The target is a polymerase beta nucleotidyltransferase domain-containing protein from Bacillota.

Target sequence: MSRQDDIVAVYLFGSFGTEYQNKYSDLDLGVIFHQCKLPDLRRELSIEAELSLLLGIDKIDLVNLNRAPVQLRFKAVAKGTILFEGDANALASFLENTYRKYGDYQVDLEAYYQEYRKALQEAYLNG

Starting minibinder sequence: SMYMTLKKMLEHLKRKLKRNQRRLKRAQKAFRKMYKKKQKLSPKAAEIYKILFNAKEKFMKWVVNTYKSRVKVYKEIIADH

Computed backbone of the complex, before any changes:
């Protein structure tokens, strides 16, 4: 019961590392904790092991979304399926922050594509 | 509780450790491959790819460090068991 008070939401989503040639579990649990109750890694992994045993599923990775890079946070909440919501207001705030930061991340990628287009144009004109 | 024997939990922890060790090896290999590709870029090409490479490097460092930490902590949990 006290563990439910620590958790804002839980999402089910797919592997987060497909673009880097390393394959991760097909099943990732993204957990959003209340900021004032963030677990250390030992507690995170103890929870992961307990869930794996309870559910009978060894290939579960628990991902602390409070500490994940923005592209992983976005993948979990935008492409995943919500499994548990413990605090709607905290979740709404987390989602707003995630979408705002992901928008900034996309702007950086667009700058890269603009420079890449310039390089292709220069190669064409010089070749 | 009584059904969840120490032996079953230890087996789960050992499987988790082995899985994380495999993931760490794969992440380290991918990181080294990415860095070797950067070293082969001309200065002009490196400047063009700077933003994408920096974002990719930051993410891959996070992945490697994540699995390093997970391996260390699983070993500690197993040792305490």
């Amino acid at each position: 019961m006290s563990r439910q008070d620590d958790i804002v939401a839980v999402y089910l989503f797919g592997s987060f590392g497909t673009e880097y040639q390393n394959k991760y579990s097909d099943l990732d649990l993204g957990v959003i904790f209340h900021q004032c109750k963030l677990p250390d890694l030992r507690r995170e992994l103890s929870i992961e092991a307990e869930l794996s045993l309870l559910l009978g599923i060894d290939k579960i990775d628990l991902v602390n979304l409070n500490r994940a890079p923005v592209q992983l946070r976005f993948k979990a909440v935008a492409k995943g399926t919500i499994l548990f919501e413990g605090d709607a207001n905290a979740l709404a705030s987390f989602l707003e922050n995630t979408y705002r930061k992901y928008g900034d991340y996309q702007v950086d990628l667009e700058a890269y594509y603009q420079e890449y287009r310039k390089a292709l144009q220069e190669a064409y004109l010089n070749g | 509780s009584m059904y969840m024997t120490l032996k079953k939990m230890l087996e789960h922890l050992k499987r988790k450790l082995k899985r994380n060790q495999r993931r760490l090896k794969r992440a380290q290999k991918a990181f080294r491959k990415m860095y070797k590709k950067k070293q082969k870029l001309s200065p002009k090409a490196a400047e063009i790819y700077k933003i994408l490479f920096n974002a990719k490097e930051k993410f891959m460092k996070w992945v490697v460090n994540t699995y390093k930490s997970r391996v260390k902590v699983y070993k500690e949990i197993i040792a305490d068991h």

All structures and binding outcomes here are computed predictions about the interface, and none has been tested by experiment.

## Trial 1: p.Tyr49His

The replacement p.Tyr49His leaves predicted binding about the same, so the starting design remains the current lead. Tyr49, in the binder's second helix, lies against target Tyr112 and Tyr116. Histidine keeps both contacts and adds a hydrogen bond to Tyr112, suggesting that a smaller, more polar ring serves equally well.

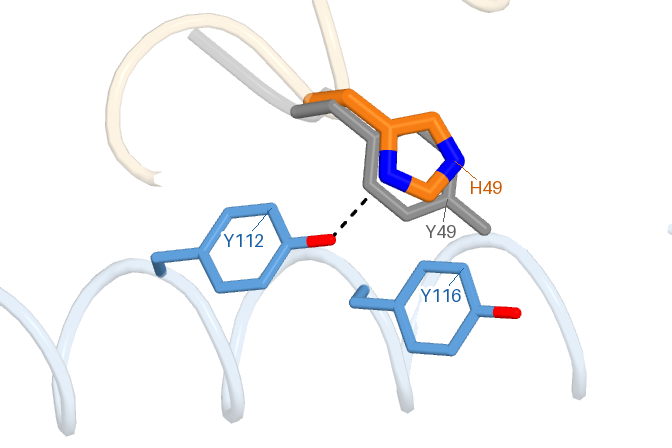
The p.Tyr49His site, with the old side chain in gray, the new one in orange, and target Tyr112 and Tyr116 in blue. Here and below, any dashes link polar atoms that lie close in one sampled model; the text follows the consensus of the predictions, so the two can differ.

## Trial 2: p.Glu76Ala

With p.Glu76Ala, predicted binding is essentially unchanged, and the current lead stands. Despite their opposite charges, this second-helix glutamate only grazes target Arg42, as does alanine. The carboxylate apparently contributes little.

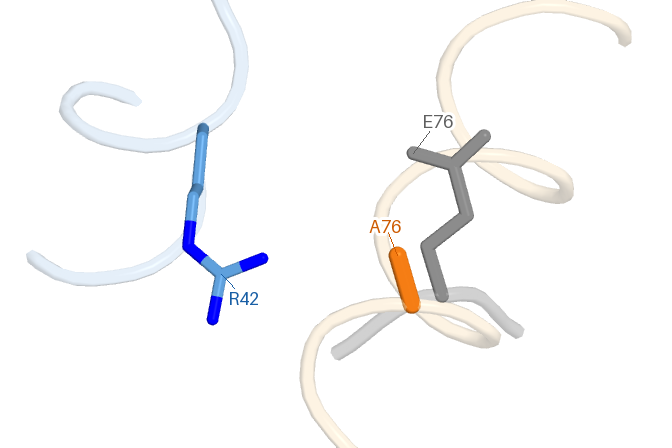
The p.Glu76Ala site with target Arg42.

## Trial 3: p.Ile77Val

The p.Ile77Val variant is predicted to bind about as well as the current lead and is not kept. Near the end of the second helix, either branched side chain rests against target Arg42, so isoleucine's extra carbon seems dispensable.

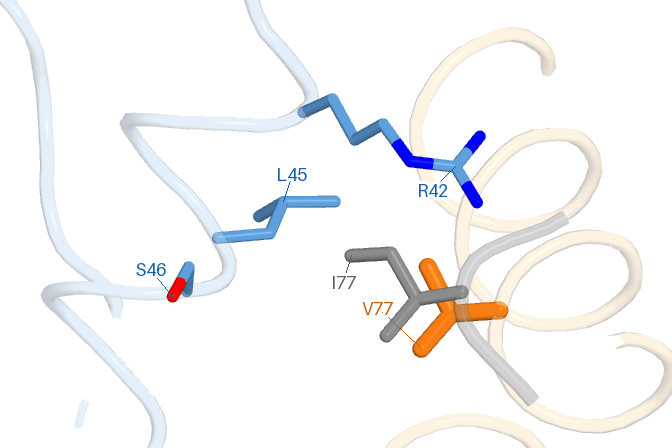
The p.Ile77Val site with target Arg42, Leu45 and Ser46.

## Trial 4: p.Ala30Val

Predicted binding holds steady after p.Ala30Val, and alanine stays. Neither residue at this first-helix position makes lasting contact with the target, which probably leaves the added nonpolar bulk nothing to engage.

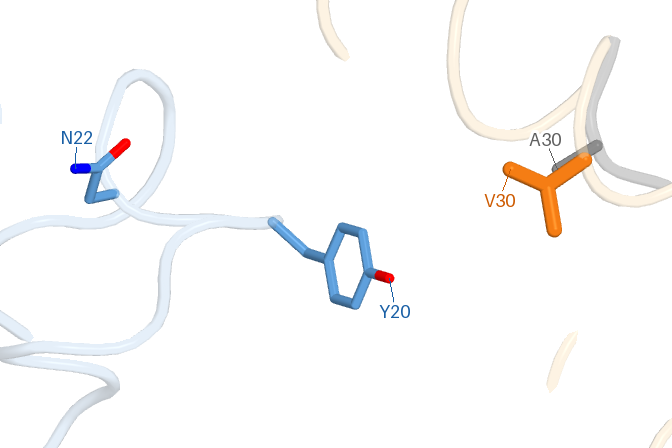
The p.Ala30Val site with target Tyr20 and Asn22.

## Trial 5: p.Phe59Asn

With p.Phe59Asn, predicted binding is weaker, and the current lead keeps its phenylalanine. From the middle of the second helix, the ring presses against target Phe16, Pro69 and Gln71. Asparagine loses Phe16 and only brushes the others. A short, polar amide is probably a poor cover for this largely nonpolar patch.

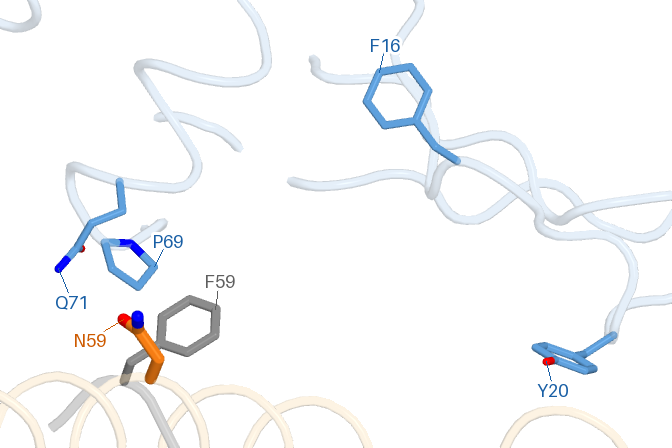
The p.Phe59Asn site with target Phe16, Tyr20, Pro69 and Gln71.

## Trial 6: p.Ile77Met

The p.Ile77Met variant is predicted to bind better and becomes the current lead. Whereas isoleucine rests on target Arg42 alone, methionine also reaches Leu45 and Ser46. Elsewhere, binder Met9 gains contact with target Ala49, and binder Lys16 loses its hydrogen bond to target Ser52. The likely advantage is reach: a flexible, unbranched chain can follow the target helix farther than either isoleucine or valine.

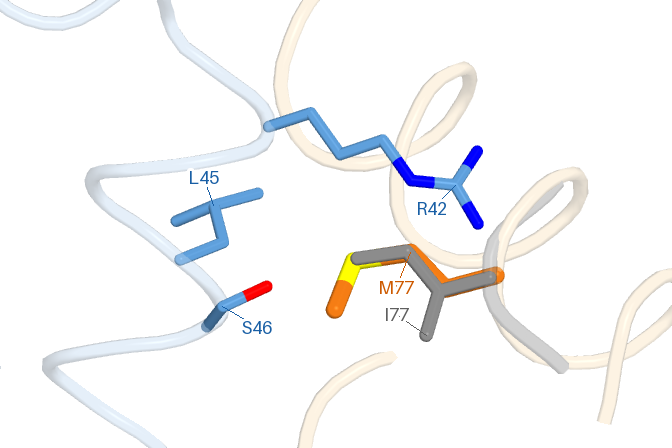
The p.Ile77Met site with target Arg42, Leu45 and Ser46.

## Trial 7: p.Leu6Tyr

The replacement p.Leu6Tyr makes no appreciable difference to predicted binding and is set aside. Early in the first helix, neither leucine nor tyrosine engages the target consistently, so the new ring and hydroxyl have no steady partner across the interface.

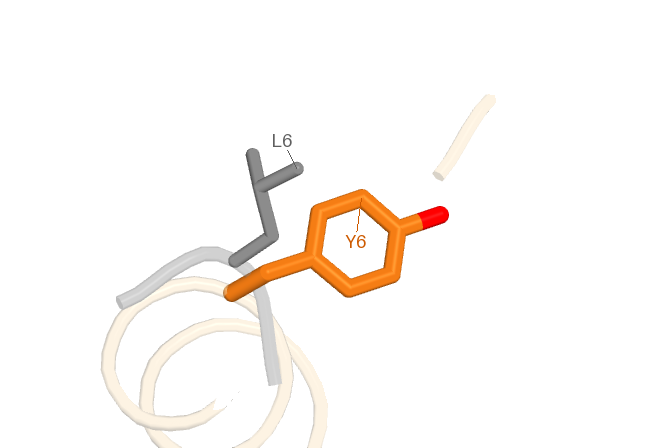
The p.Leu6Tyr site, with no target residue near enough to draw.

## Trial 8: p.Met9Leu

After p.Met9Leu, predicted binding is comparable to that of the current lead, which keeps methionine. This first-helix residue touches target Ala49 and Leu53, while leucine retains only Leu53. Binder Met77 also loses contact with target Ser46. Neither lost contact appears essential.

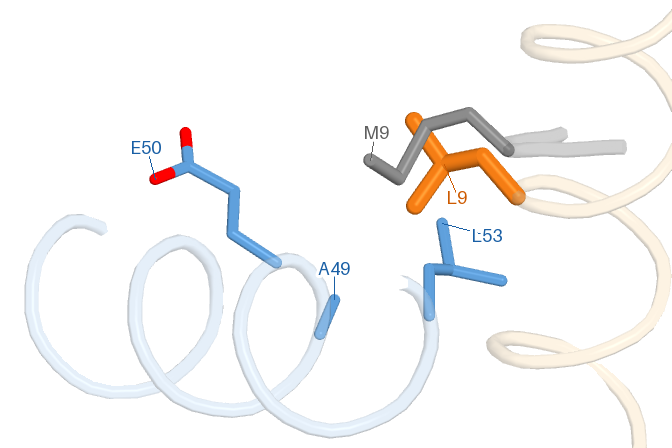
The p.Met9Leu site with target Ala49, Glu50 and Leu53.

## Trial 9: p.Asp80Ile

The p.Asp80Ile variant is predicted to bind worse and is dropped. Asp80, at the end of the binder's second helix, forms a salt bridge with target Arg42, which isoleucine scarcely reaches. Binder Met77 also loses its contact with that arginine. Binder Glu76 forms a new salt bridge to it, apparently without making up the loss. The aspartate may both pair with the charge and hold the arginine where methionine can lie against it.

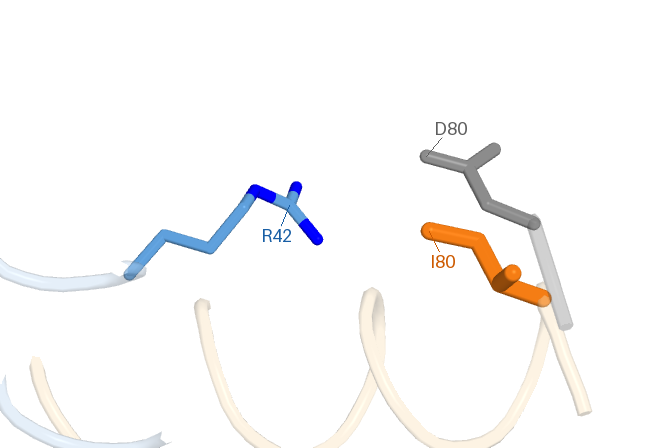
The p.Asp80Ile site with target Arg42.

## Trial 10: p.Lys38Leu

With p.Lys38Leu, predicted binding is much stronger, and this variant, which retains Met77, becomes the current lead. Lysine at this first-helix position has no stable target contact, whereas leucine settles against target Tyr116. An aromatic ring offers a suitable surface for burying a nonpolar side chain.

The binder also shifts on the target. Its Met2 now meets target Ala49, Glu50 and Leu53, while its Met9 leaves Ala49 and Leu53 and its His12 leaves Ala49. The large gain may reflect both the new leucine contact and this repositioning.

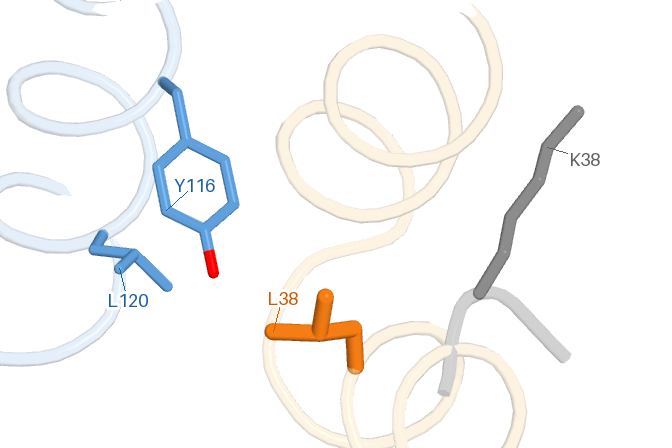
The p.Lys38Leu site with target Tyr116 and Leu120, the old binder superimposed on the new pose.

## Trial 11: p.Ile51Ala

Predicted binding stays level with p.Ile51Ala, and the current lead is unchanged. Both isoleucine and alanine touch target Tyr112 from the second helix, so a methyl group seems sufficient here.

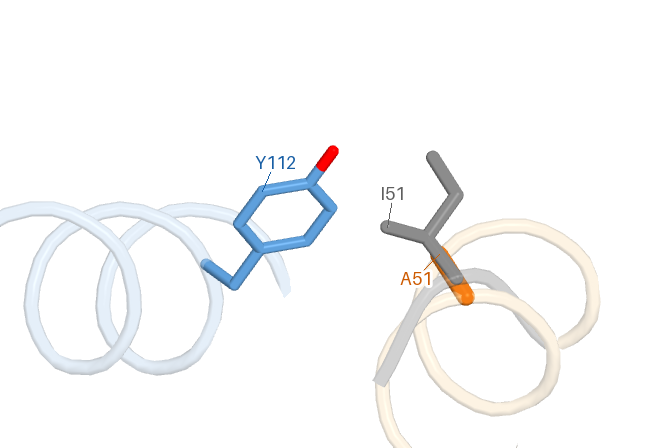
The p.Ile51Ala site with target Tyr112.

## Trial 12: p.Ile48Val

The p.Ile48Val variant is predicted to bind much like the current lead and is not adopted. At this second-helix position, valine preserves isoleucine's contacts with target Tyr112, Glu115 and Tyr116, which plausibly explains why the shortening is tolerated.

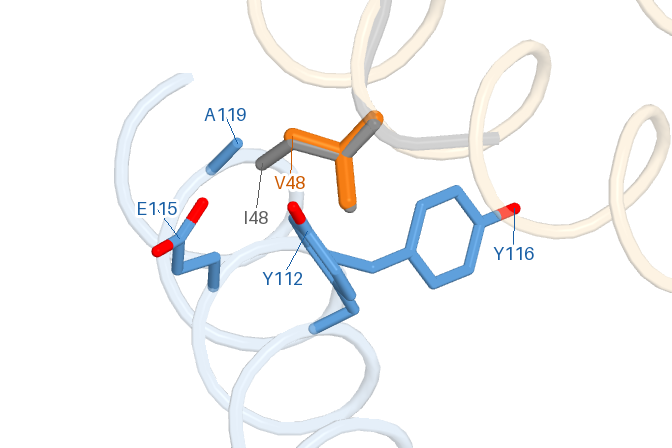
The p.Ile48Val site with target Tyr112, Glu115, Tyr116 and Ala119.

## Trial 13: p.Tyr67Lys

Following p.Tyr67Lys, predicted binding is about the same, and tyrosine stays. This second-helix tyrosine hydrogen-bonds to target Asp61; lysine, despite its complementary charge, finds no lasting partner. Among other adjustments, binder Arg70 gains a salt bridge to Asp61, while binder Thr5 leaves target Ser52 and Leu53. The gains and losses may cancel.

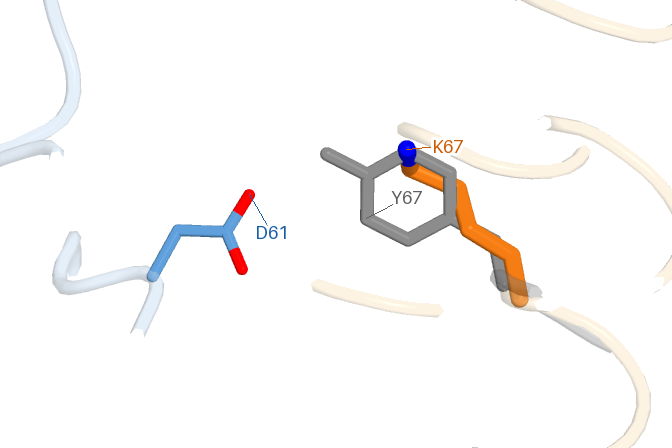
The p.Tyr67Lys site with target Asp61.

## Trial 14: p.Leu41Tyr

The replacement p.Leu41Tyr has no clear effect on predicted binding and is not carried forward. Binder Leu41, in the first helix, rests on target Ala123. Tyrosine keeps that contact, reaches target Leu120 and hydrogen-bonds to the backbone of target Tyr124. The contacts do not explain why this brings no benefit.

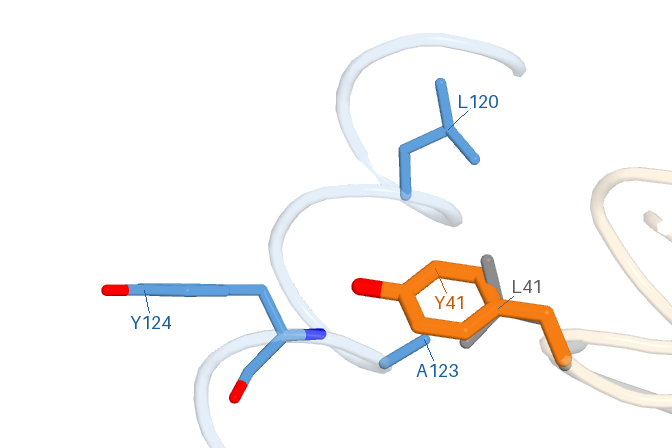
The p.Leu41Tyr site with target Leu120, Ala123 and Tyr124.

## Trial 15: p.Leu13Asn

Predicted binding is stronger with p.Leu13Asn, which joins Leu38 and Met77 in the current lead. The first-helix leucine only skims target Asp61, and asparagine lightly touches both Asp61 and Glu48. A small amide may suit these acidic surroundings better than a hydrocarbon.

Elsewhere, binder Arg70 gains a salt bridge to target Asp61, binder Thr5 and Met77 gain contacts with target Ala49 and Ser46 respectively, and binder Tyr74 leaves Ala49. The same salt bridge appears without net benefit in trial 13, so it may be only part of the explanation.

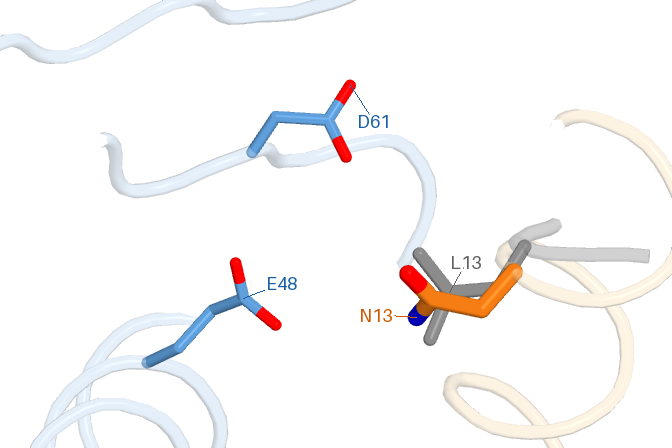
The p.Leu13Asn site with target Glu48 and Asp61.

## Trial 16: p.Ile48Phe

With p.Ile48Phe, predicted binding is similar, and the current lead keeps isoleucine. Phenylalanine meets the same target residues, Tyr112, Glu115 and Tyr116, while binder Ala45 gains contact with target Ala119. Taken with the valine result, this suggests room for nonpolar side chains of quite different sizes.

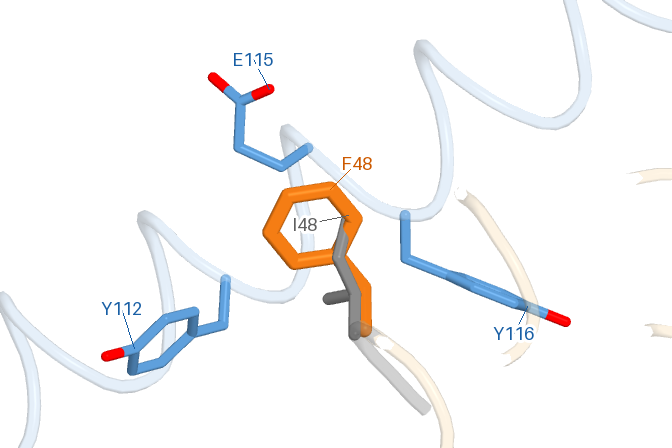
The p.Ile48Phe site with target Tyr112, Glu115 and Tyr116.

## Trial 17: p.Trp62Tyr

The p.Trp62Tyr variant is predicted to bind about as well as the current lead and is not retained. In the second helix, tryptophan covers target Ala68, Pro69 and Leu72, while tyrosine keeps only Pro69. An aromatic ring against the proline may supply most of what this position offers.

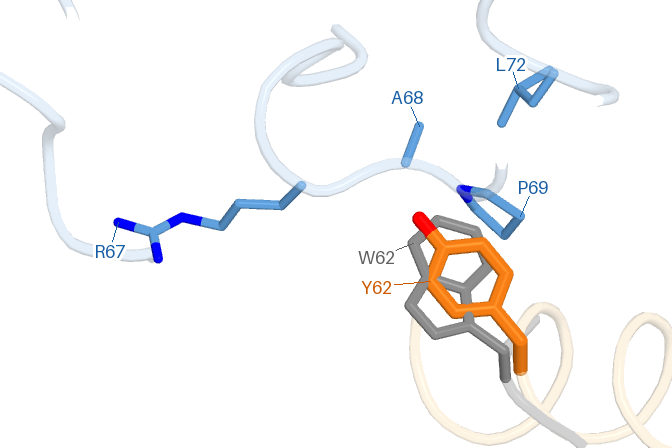
The p.Trp62Tyr site with target Arg67, Ala68, Pro69 and Leu72.

## What the predictions favor

The best design overall is p.Leu13Asn/p.Lys38Leu/p.Ile77Met, which is predicted to bind far better than the starting design, with a confidently modelled interface.

Final sequence: SMYMTLKKMLEHNKRKLKRNQRRLKRAQKAFRKMYKKLQKLSPKAAEIYKILFNAKEKFMKWVVNTYKSRVKVYKEMIADH

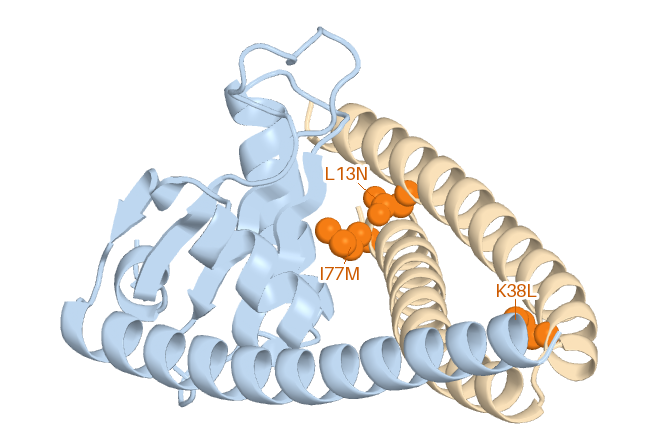
The whole final complex, with the target in pale blue, the binder in pale orange, and side chains that differ from the start as orange spheres.

Along the target helix bearing Tyr112 and Tyr116, the predictions favor nonpolar cover, most clearly leucine over lysine at binder position 38. Binder positions 48, 49 and 51 share this surface and tolerate the size changes tried. Around target Pro69, they favor aromatic rings: phenylalanine at binder position 59, and tryptophan or tyrosine at 62.

Near target Arg42 and Leu45, the preferred pairing is a long, flexible methionine at binder position 77 with a negatively charged aspartate at 80. Target Glu48 and Asp61 suit polar or basic neighbors, with asparagine favored over leucine at binder position 13. Binder His12, Lys16, Arg70 and Tyr74 also engage this acidic patch in the model, though no replacement tests them.

The predictions argue against trading the ring at binder position 59 for a small polar group, or the charge at 80 for a hydrocarbon. They show no reward for added bulk at binder positions 6 and 30, which lack steady target contact, or at 41 and 48, which already have it.